User: The target is a YqaJ viral recombinase domain-containing protein from Mesangiospermae.

Target sequence: MHCNFSTSTSTCASRSRSVCDLGRILQPNTTTINNLNYSAMTYGRVTPFRNLYHKAAAPVLSRKKYSGGVARTCFTATSSVTSLTAPLIHAPSSLILTAQLTPSSAPQRSEEWFALRRDKLTTSTFSTALGFWKGNRRSELWNEKVFPPGDEPMLAAGRTAMEWGVLNEAAAVERYKSITNHNVSSLGFAIHAEEQFKWLGASPDGLLGCCPGGGILEVKCPYNKGKPELGLPWSTVPFYYMPQVQGQMEIMDREWVDMYCWTPNGSTIFRVCRERGYWELIHGILREFWWENVVPAREALLLGREEDARAYKPASKHKQTGLAIVKSIKLAAEAKLVCRETAGHIEFTGDGHSMEG

Starting minibinder: DDELDINLDFLDDAMELLREEIKRKAKNSSGNPKNPKIFEKLLRRLEDAFKTFYREYDSLKRSGDNNQDEFDKLLQEFVEKMFEIAEELKE

Backbone model:
Amino acid sequence: MHCNFSTSTSTCASRSRSVCDLGRILQPNTTTINNLNYSAMTYGRVTPFRNLYHKAAAPVLSRKKYSGGVARTCFTATSSVTSLTAPLIHAPSSLILTAQLTPSSAPQRSEEWFALRRDKLTTSTFSTALGFWKGNRRSELWNEKVFPPGDEPMLAAGRTAMEWGVLNEAAAVERYKSITNHNVSSLGFAIHAEEQFKWLGASPDGLLGCCPGGGILEVKCPYNKGKPELGLPWSTVPFYYMPQVQGQMEIMDREWVDMYCWTPNGSTIFRVCRERGYWELIHGILREFWWENVVPAREALLLGREEDARAYKPASKHKQTGLAIVKSIKLAAEAKLVCRETAGHIEFTGDGHSMEG
Amino acid sequence: DDELDINLDFLDDAMELLREEIKRKAKNSSGNPKNPKIFEKLLRRLEDAFKTFYREYDSLKRSGDNNQDEFDKLLQEFVEKMFEIAEELKE
Repeated sequence: MHCNFSTSTSTCASRSRSVCDLGRILQPNTTTINNLNYSAMTYGRVTPFRNLYHKAAAPVLSRKKYSGGVARTCFTATSSVTSLTAPLIHAPSSLILTAQLTPSSAPQRSEEWFALRRDKLTTSTFSTALGFWKGNRRSELWNEKVFPPGDEPMLAAGRTAMEWGVLNEAAAVERYKSITNHNVSSLGFAIHAEEQFKWLGASPDGLLGCCPGGGILEVKCPYNKGKPELGLPWSTVPFYYMPQVQGQMEIMDREWVDMYCWTPNGSTIFRVCRERGYWELIHGILREFWWENVVPAREALLLGREEDARAYKPASKHKQTGLAIVKSIKLAAEAKLVCRETAGHIEFTGDGHSMEG
Repeated sequence: DDELDINLDFLDDAMELLREEIKRKAKNSSGNPKNPKIFEKLLRRLEDAFKTFYREYDSLKRSGDNNQDEFDKLLQEFVEKMFEIAEELKE
């Protein structure tokens, strides 16, 4: 039971269950293939290393623990604090991700990097796992996490968008640094420090400062439907990136993210603050996806029972997908424009400057 | 690479929920002659916002251009209107 038992969200719920029902009644149909457009980096090129893909992600452990109490207790302040403190004893640098997950030990897009990501649900795929997209994207993600990839290449359109992002990410990071004078530490792949959450991973584009008070950098270089040279930076943050950046903040235990949108024609920096209530909602959906759809299917495959594994394929959306979308839209609207660059002119936001929205 | 590929079925469900709530409130407003007009205005506002959103959404889809920023603003404005109407029903 992952629904909220404090069913009174304000408007509809205070009139019975209207607002709460608003989220629950939102039973949108399927969503597909958005990851390729926005987080193609998780989709790297297909490589022939199936043996690395069969490492079991803790499938047995999760099924026992989530027989029913997940959404209401997983993220209590006491539980979270205790869990984060405990991993420091076993992995003293679990939060020093640059040193452990640097490109030198598991270079980005290496075979080891792909293997690490296959056994985890990564923040760049959260919107797909949540069911934000039309079609069968959620079930395609499930298929990628359950079945080892074949030798089939990625679609040309997805590869092209990913290549644009890869080509420009380093330059965009350097531009962000020049605009803000922030030090940016690079990292490879970060895993949640708590043992019970080690199925979650993130690849933020940088770390800003140190804890406490430090943030995260996430860079986006829009492909603009094959015309990236005509792209303009967003004037408001796309809501479908909220699962990614909120997940990054939870995994990295940081309170803010600078989302830097770079295009050849200008750029914007938006700051997003961590919202733990939002995380509680989406984590509940993600936990069901992983521990009720992915892990049992992997267990069935290990027993050679492919037809049983396919019975775990998730629906195209979750009953709370609509609520997650609505809350993402509200969070994106609350993101603060920090800086805009147009034609080489840089404008920092102040009292006399408003978001052009 | 279609940024308008968001699943919008949740909007249709939310619209039906709000329509039903407005109609429910209108039935229980006996004793105040102005109450029926208030709920009729709320329903008109809701339906007009819905028609406007989908008309503009269809226009964005037909243009073929990548209008992600305009789509995000359009969706945000409509969702905000839905919540404003829901808040007014609390009164």

Advisor: All structures and outcomes here are computed predictions, untested by experiment.

User: What does L18F do in the binder's first helix?

Advisor: It is predicted to be neutral. L18 has no consistent partner, while F18 rests against target L22 and I25. However, the binder shifts and loses polar contacts with target R137, F132 and N224, which may offset the gain. The edit is not kept.

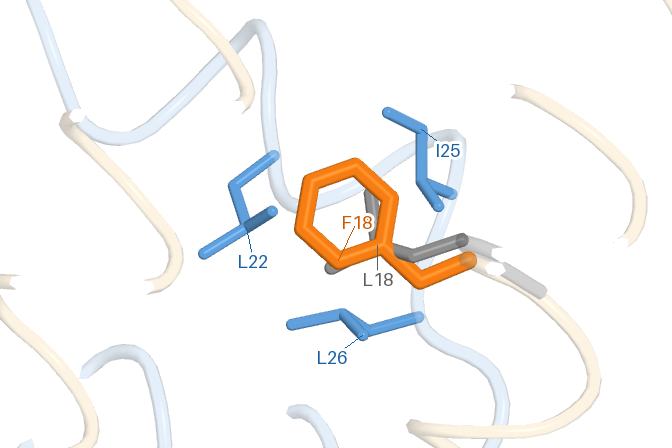
L18F near target L22, I25 and L26, with the old side chain gray, the new one orange and target residues blue. These views use one predicted model apiece and draw its polar contacts as dashes; a bond that most other predictions lack is treated as absent in the text.

User: What about D5W, D9F and K90E together?

Advisor: This mutant is predicted to bind worse, so it is dropped. Binder D5, in the opening loop, and D9, in the first helix, form salt bridges with target R137 and K317, while K90 only grazes target R15. Aromatic rings cannot replace those charge pairs, a plausible cause, but the mutant has no reliable placement and the edits cannot be separated.

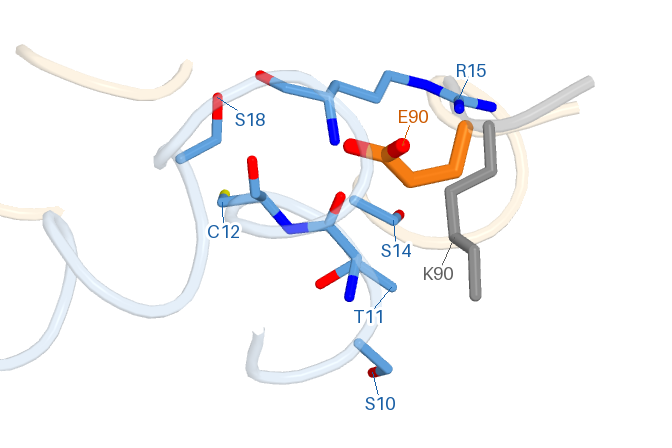
K90E near target S14, R15 and S18.

User: And L75F, in the third helix?

Advisor: Predicted affinity decreases sharply. Binder L75 nestles against target F239 and I329, whereas with F75 the binding mode is uncertain. This hydrophobic spot may be too tight for a rigid ring. Leucine stays.

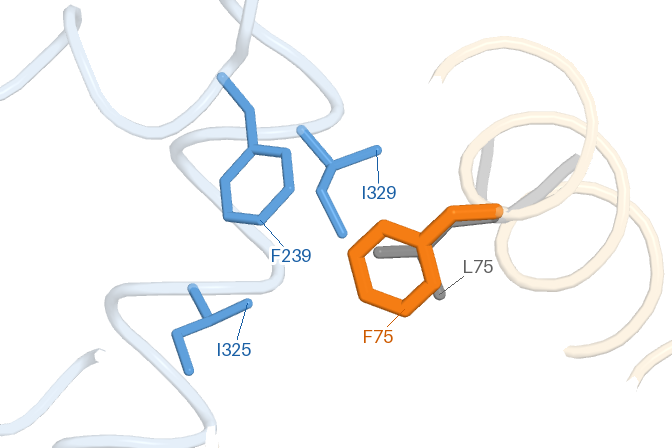
L75F beside target F239, I325 and I329.

User: How do N66S and K90Y fare?

Advisor: The modelled interaction is about as strong as before. In the loop preceding the third helix, S66 still touches target K225 but lacks the asparagine's hydrogen bond to target N224. Y90 lies against target D21 and I25, while the binder shifts and its L17 leaves I25. Gains and losses may cancel, and neither edit is kept.

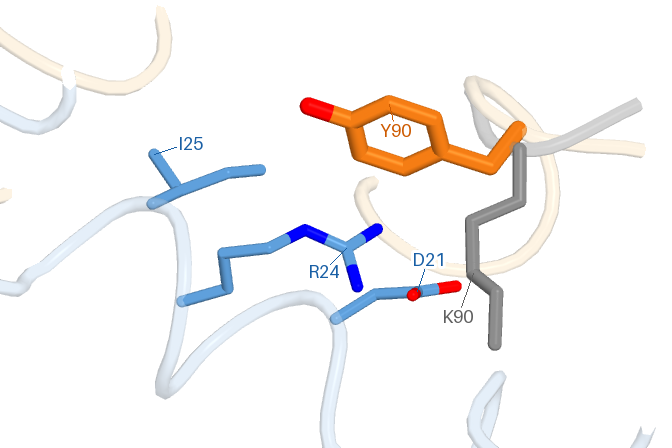
K90Y near target D21, R24 and I25.

User: What happens with F83L and L89P?

Advisor: The pair is predicted to impair binding and is discarded. Binder F83 contacts target L22 and V326, and L89 has no regular partner. Proline could disturb the end of the third helix, but without a dependable model of the complex, either edit could be responsible.

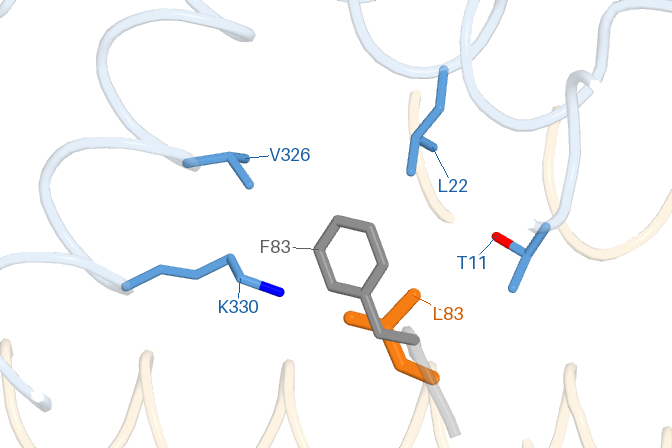
F83L among target L22, V326 and K330.

User: And D5Y with L89W?

Advisor: They are predicted to be strongly deleterious, so the starting sequence remains the best design so far. Tyrosine cannot form D5's salt bridge to target R137, and tryptophan adds bulk where leucine makes no lasting contact. The mutant's position is unresolved, so losing that bridge is only a possible explanation.

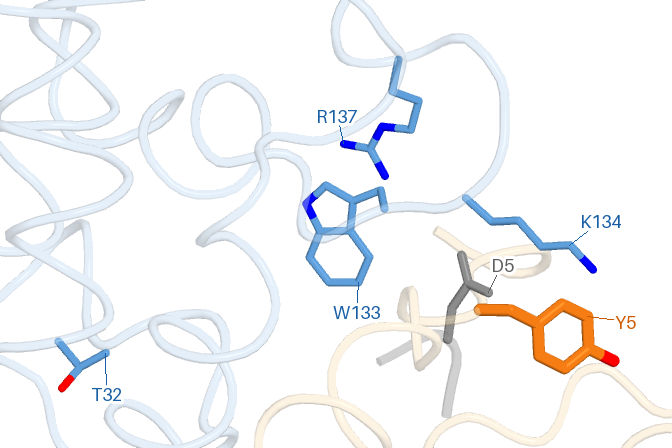
D5Y near target W133, K134 and R137.

User: What does F83E do?

Advisor: It is predicted to improve binding, and this becomes the best design so far. Glutamate gives up the ring's contact with target V326, keeps target L22 and forms a salt bridge with target K330. The binder also shifts, pairing its D13 with target K317. Charge pairing seems to suit this site better than a purely hydrophobic side chain.

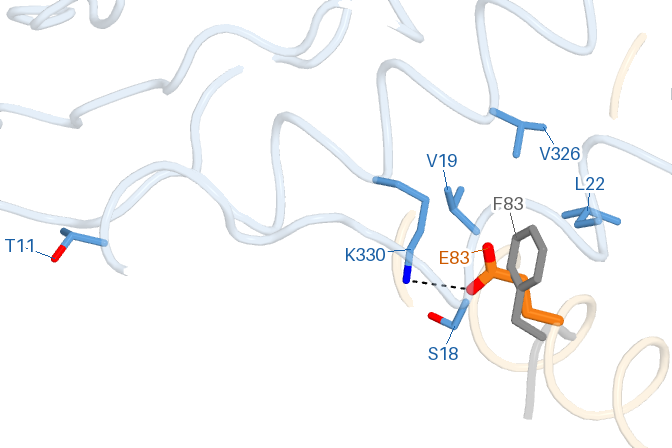
F83E among target L22, V326 and K330.

User: From there, what about D2E, E83A and E87D?

Advisor: The modelled interaction gets weaker, so none is kept. A83 loses target L22 and the bridge to target K330, merely brushing S18. Binder position 2 stays peripheral, and position 87 still puts an acid near target D21. The lost bridge is the likeliest cause, though these edits are only seen together.

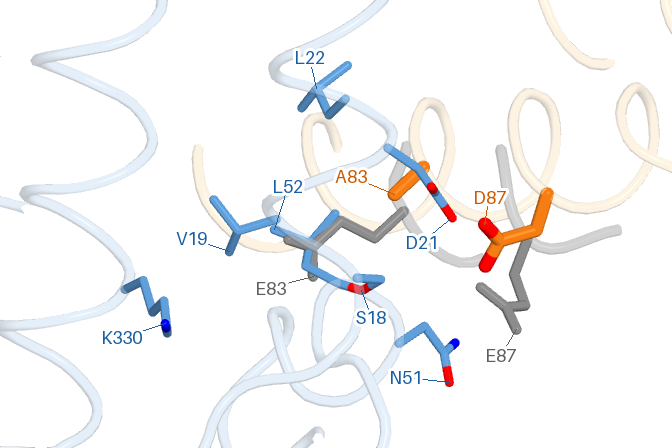
E83A and E87D near target D21, L22 and K330.

User: How does Q76L fare in the third helix?

Advisor: Predicted affinity increases, making this the best design so far. Q76 touches target A333, while L76 reaches both A333 and I329. A nonpolar side chain probably matches this hydrophobic helix face better than an amide does. Nearby, binder Q68 and D69 gain hydrogen bonds to target T236.

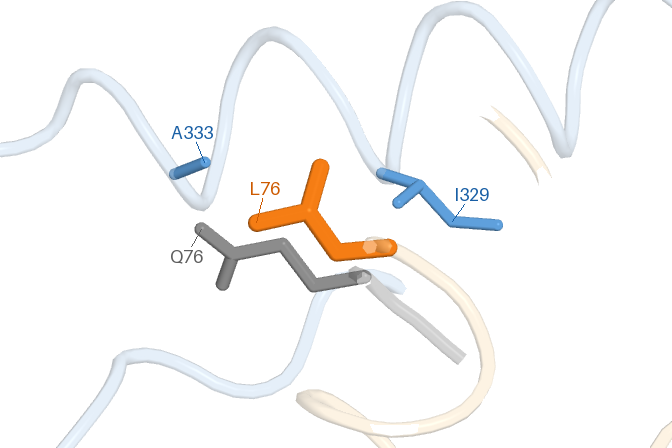
Q76L beside target I329 and A333.

User: What about D1Q, A14V and D72E?

Advisor: Together they are predicted to be beneficial, and all are carried forward. D72 only skims the target loop from T236 to F239, but the longer E72 sits against P238 and F239 and hydrogen bonds to the F239 backbone. V14 keeps the alanine's contact with target L26, and Q1 loses a salt bridge to target R137. The extra reach at 72 may explain the gain, but it is not isolated.

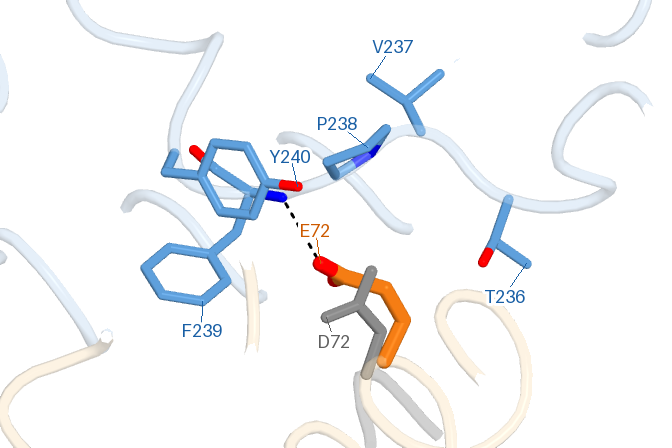
D72E beside the target loop from T236 to Y240.

User: And D69E, in the same helix?

Advisor: This mutant is predicted to bind worse. Binder D69 touches target W234 and hydrogen bonds to S235 and the T236 backbone. E69 holds only S235, and binder contacts with target N224, K225 and K317 also disappear. The extra carbon seems to spoil a close fit, so aspartate stays.

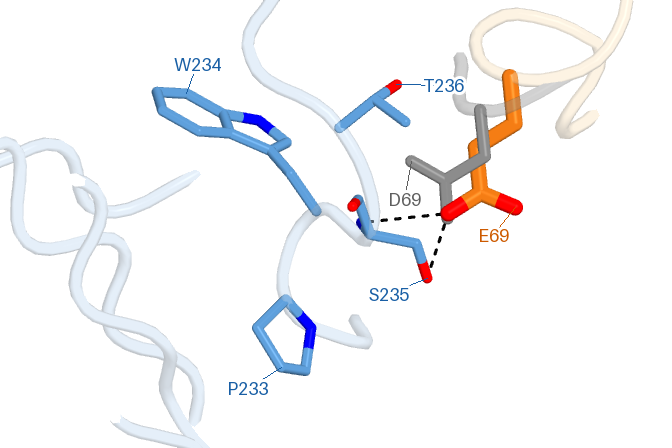
D69E near target W234, S235 and T236.

User: What does E72Q do?

Advisor: Predicted affinity is essentially unchanged. Q72 keeps the glutamate's contacts with target P238 and F239 and adds a hydrogen bond to the V237 backbone, while binder Q68 no longer lies against target Y240. Length appears to matter more than charge here. The best design so far retains E72.

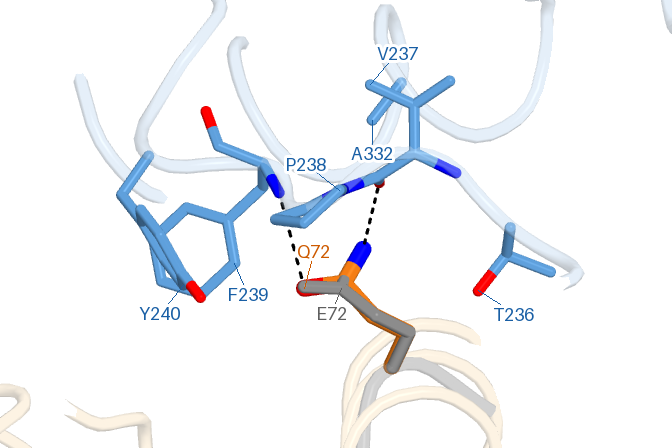
E72Q beside target V237, P238 and F239.

User: And F10A combined with E72Q?

Advisor: The modelled interaction gets stronger, and both are kept. In the first helix, F10 lies against target G322, I325 and V326, whereas A10 touches T321. Q72 again bonds to the target's V237 and F239 backbone, and binder N7 gains hydrogen bonds to the backbone of target G131 and S316. Since E72Q alone is predicted to be neutral, F10A appears decisive, at least alongside Q72. Removing the ring may let the opening loop settle better.

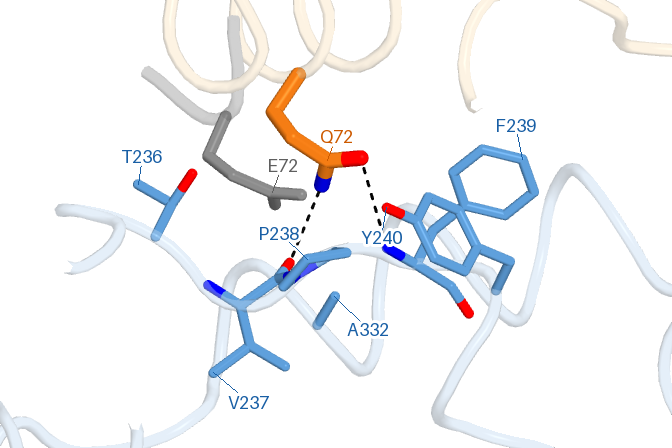
E72Q, in the mutant with F10A, beside target V237, P238 and F239.

User: Which design is best overall?

Advisor: That last mutant, which is predicted to bind far better than the start and has a confidently modelled interface. It carries D1Q, F10A, A14V, D72Q, Q76L and F83E.

Final sequence: QDELDINLDALDDVMELLREEIKRKAKNSSGNPKNPKIFEKLLRRLEDAFKTFYREYDSLKRSGDNNQDEFQKLLLEFVEKMEEIAEELKE

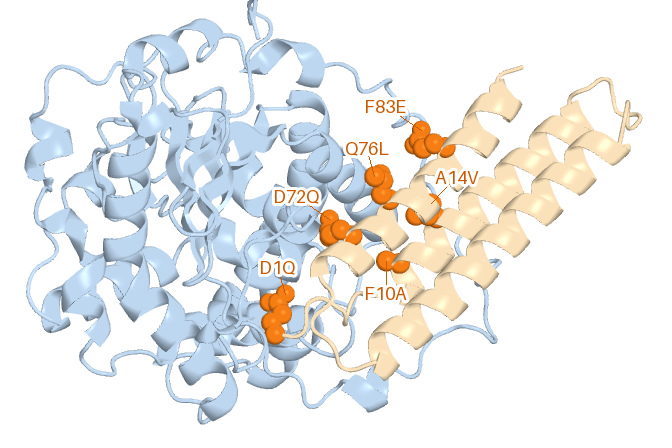
The final complex, with the target pale blue, the binder pale orange and side chains that differ from the start as orange spheres.

User: What does this target want from a binder?

Advisor: The predictions favor medium-sized aliphatic side chains on its hydrophobic surface: binder L75, L76 and V79 around target I329, I6 against W133 and F239, and L11 and V14 along the helix bearing I325 and V326. A small residue suits binder position 10.

They also favor acids facing the surrounding basic residues, with binder D5 at target R137, D13 at K317 and E83 at K330. The target's loops offer hydrogen bonds, met by binder N7, a short aspartate at 69 and a longer glutamine or glutamate at 72.

The predictions argue against a ring at 75 and a longer acid at 69. Aromatics at 5 or 9, alanine or leucine at 83, and proline or tryptophan at 89 also look unfavorable, though each appears only alongside other edits.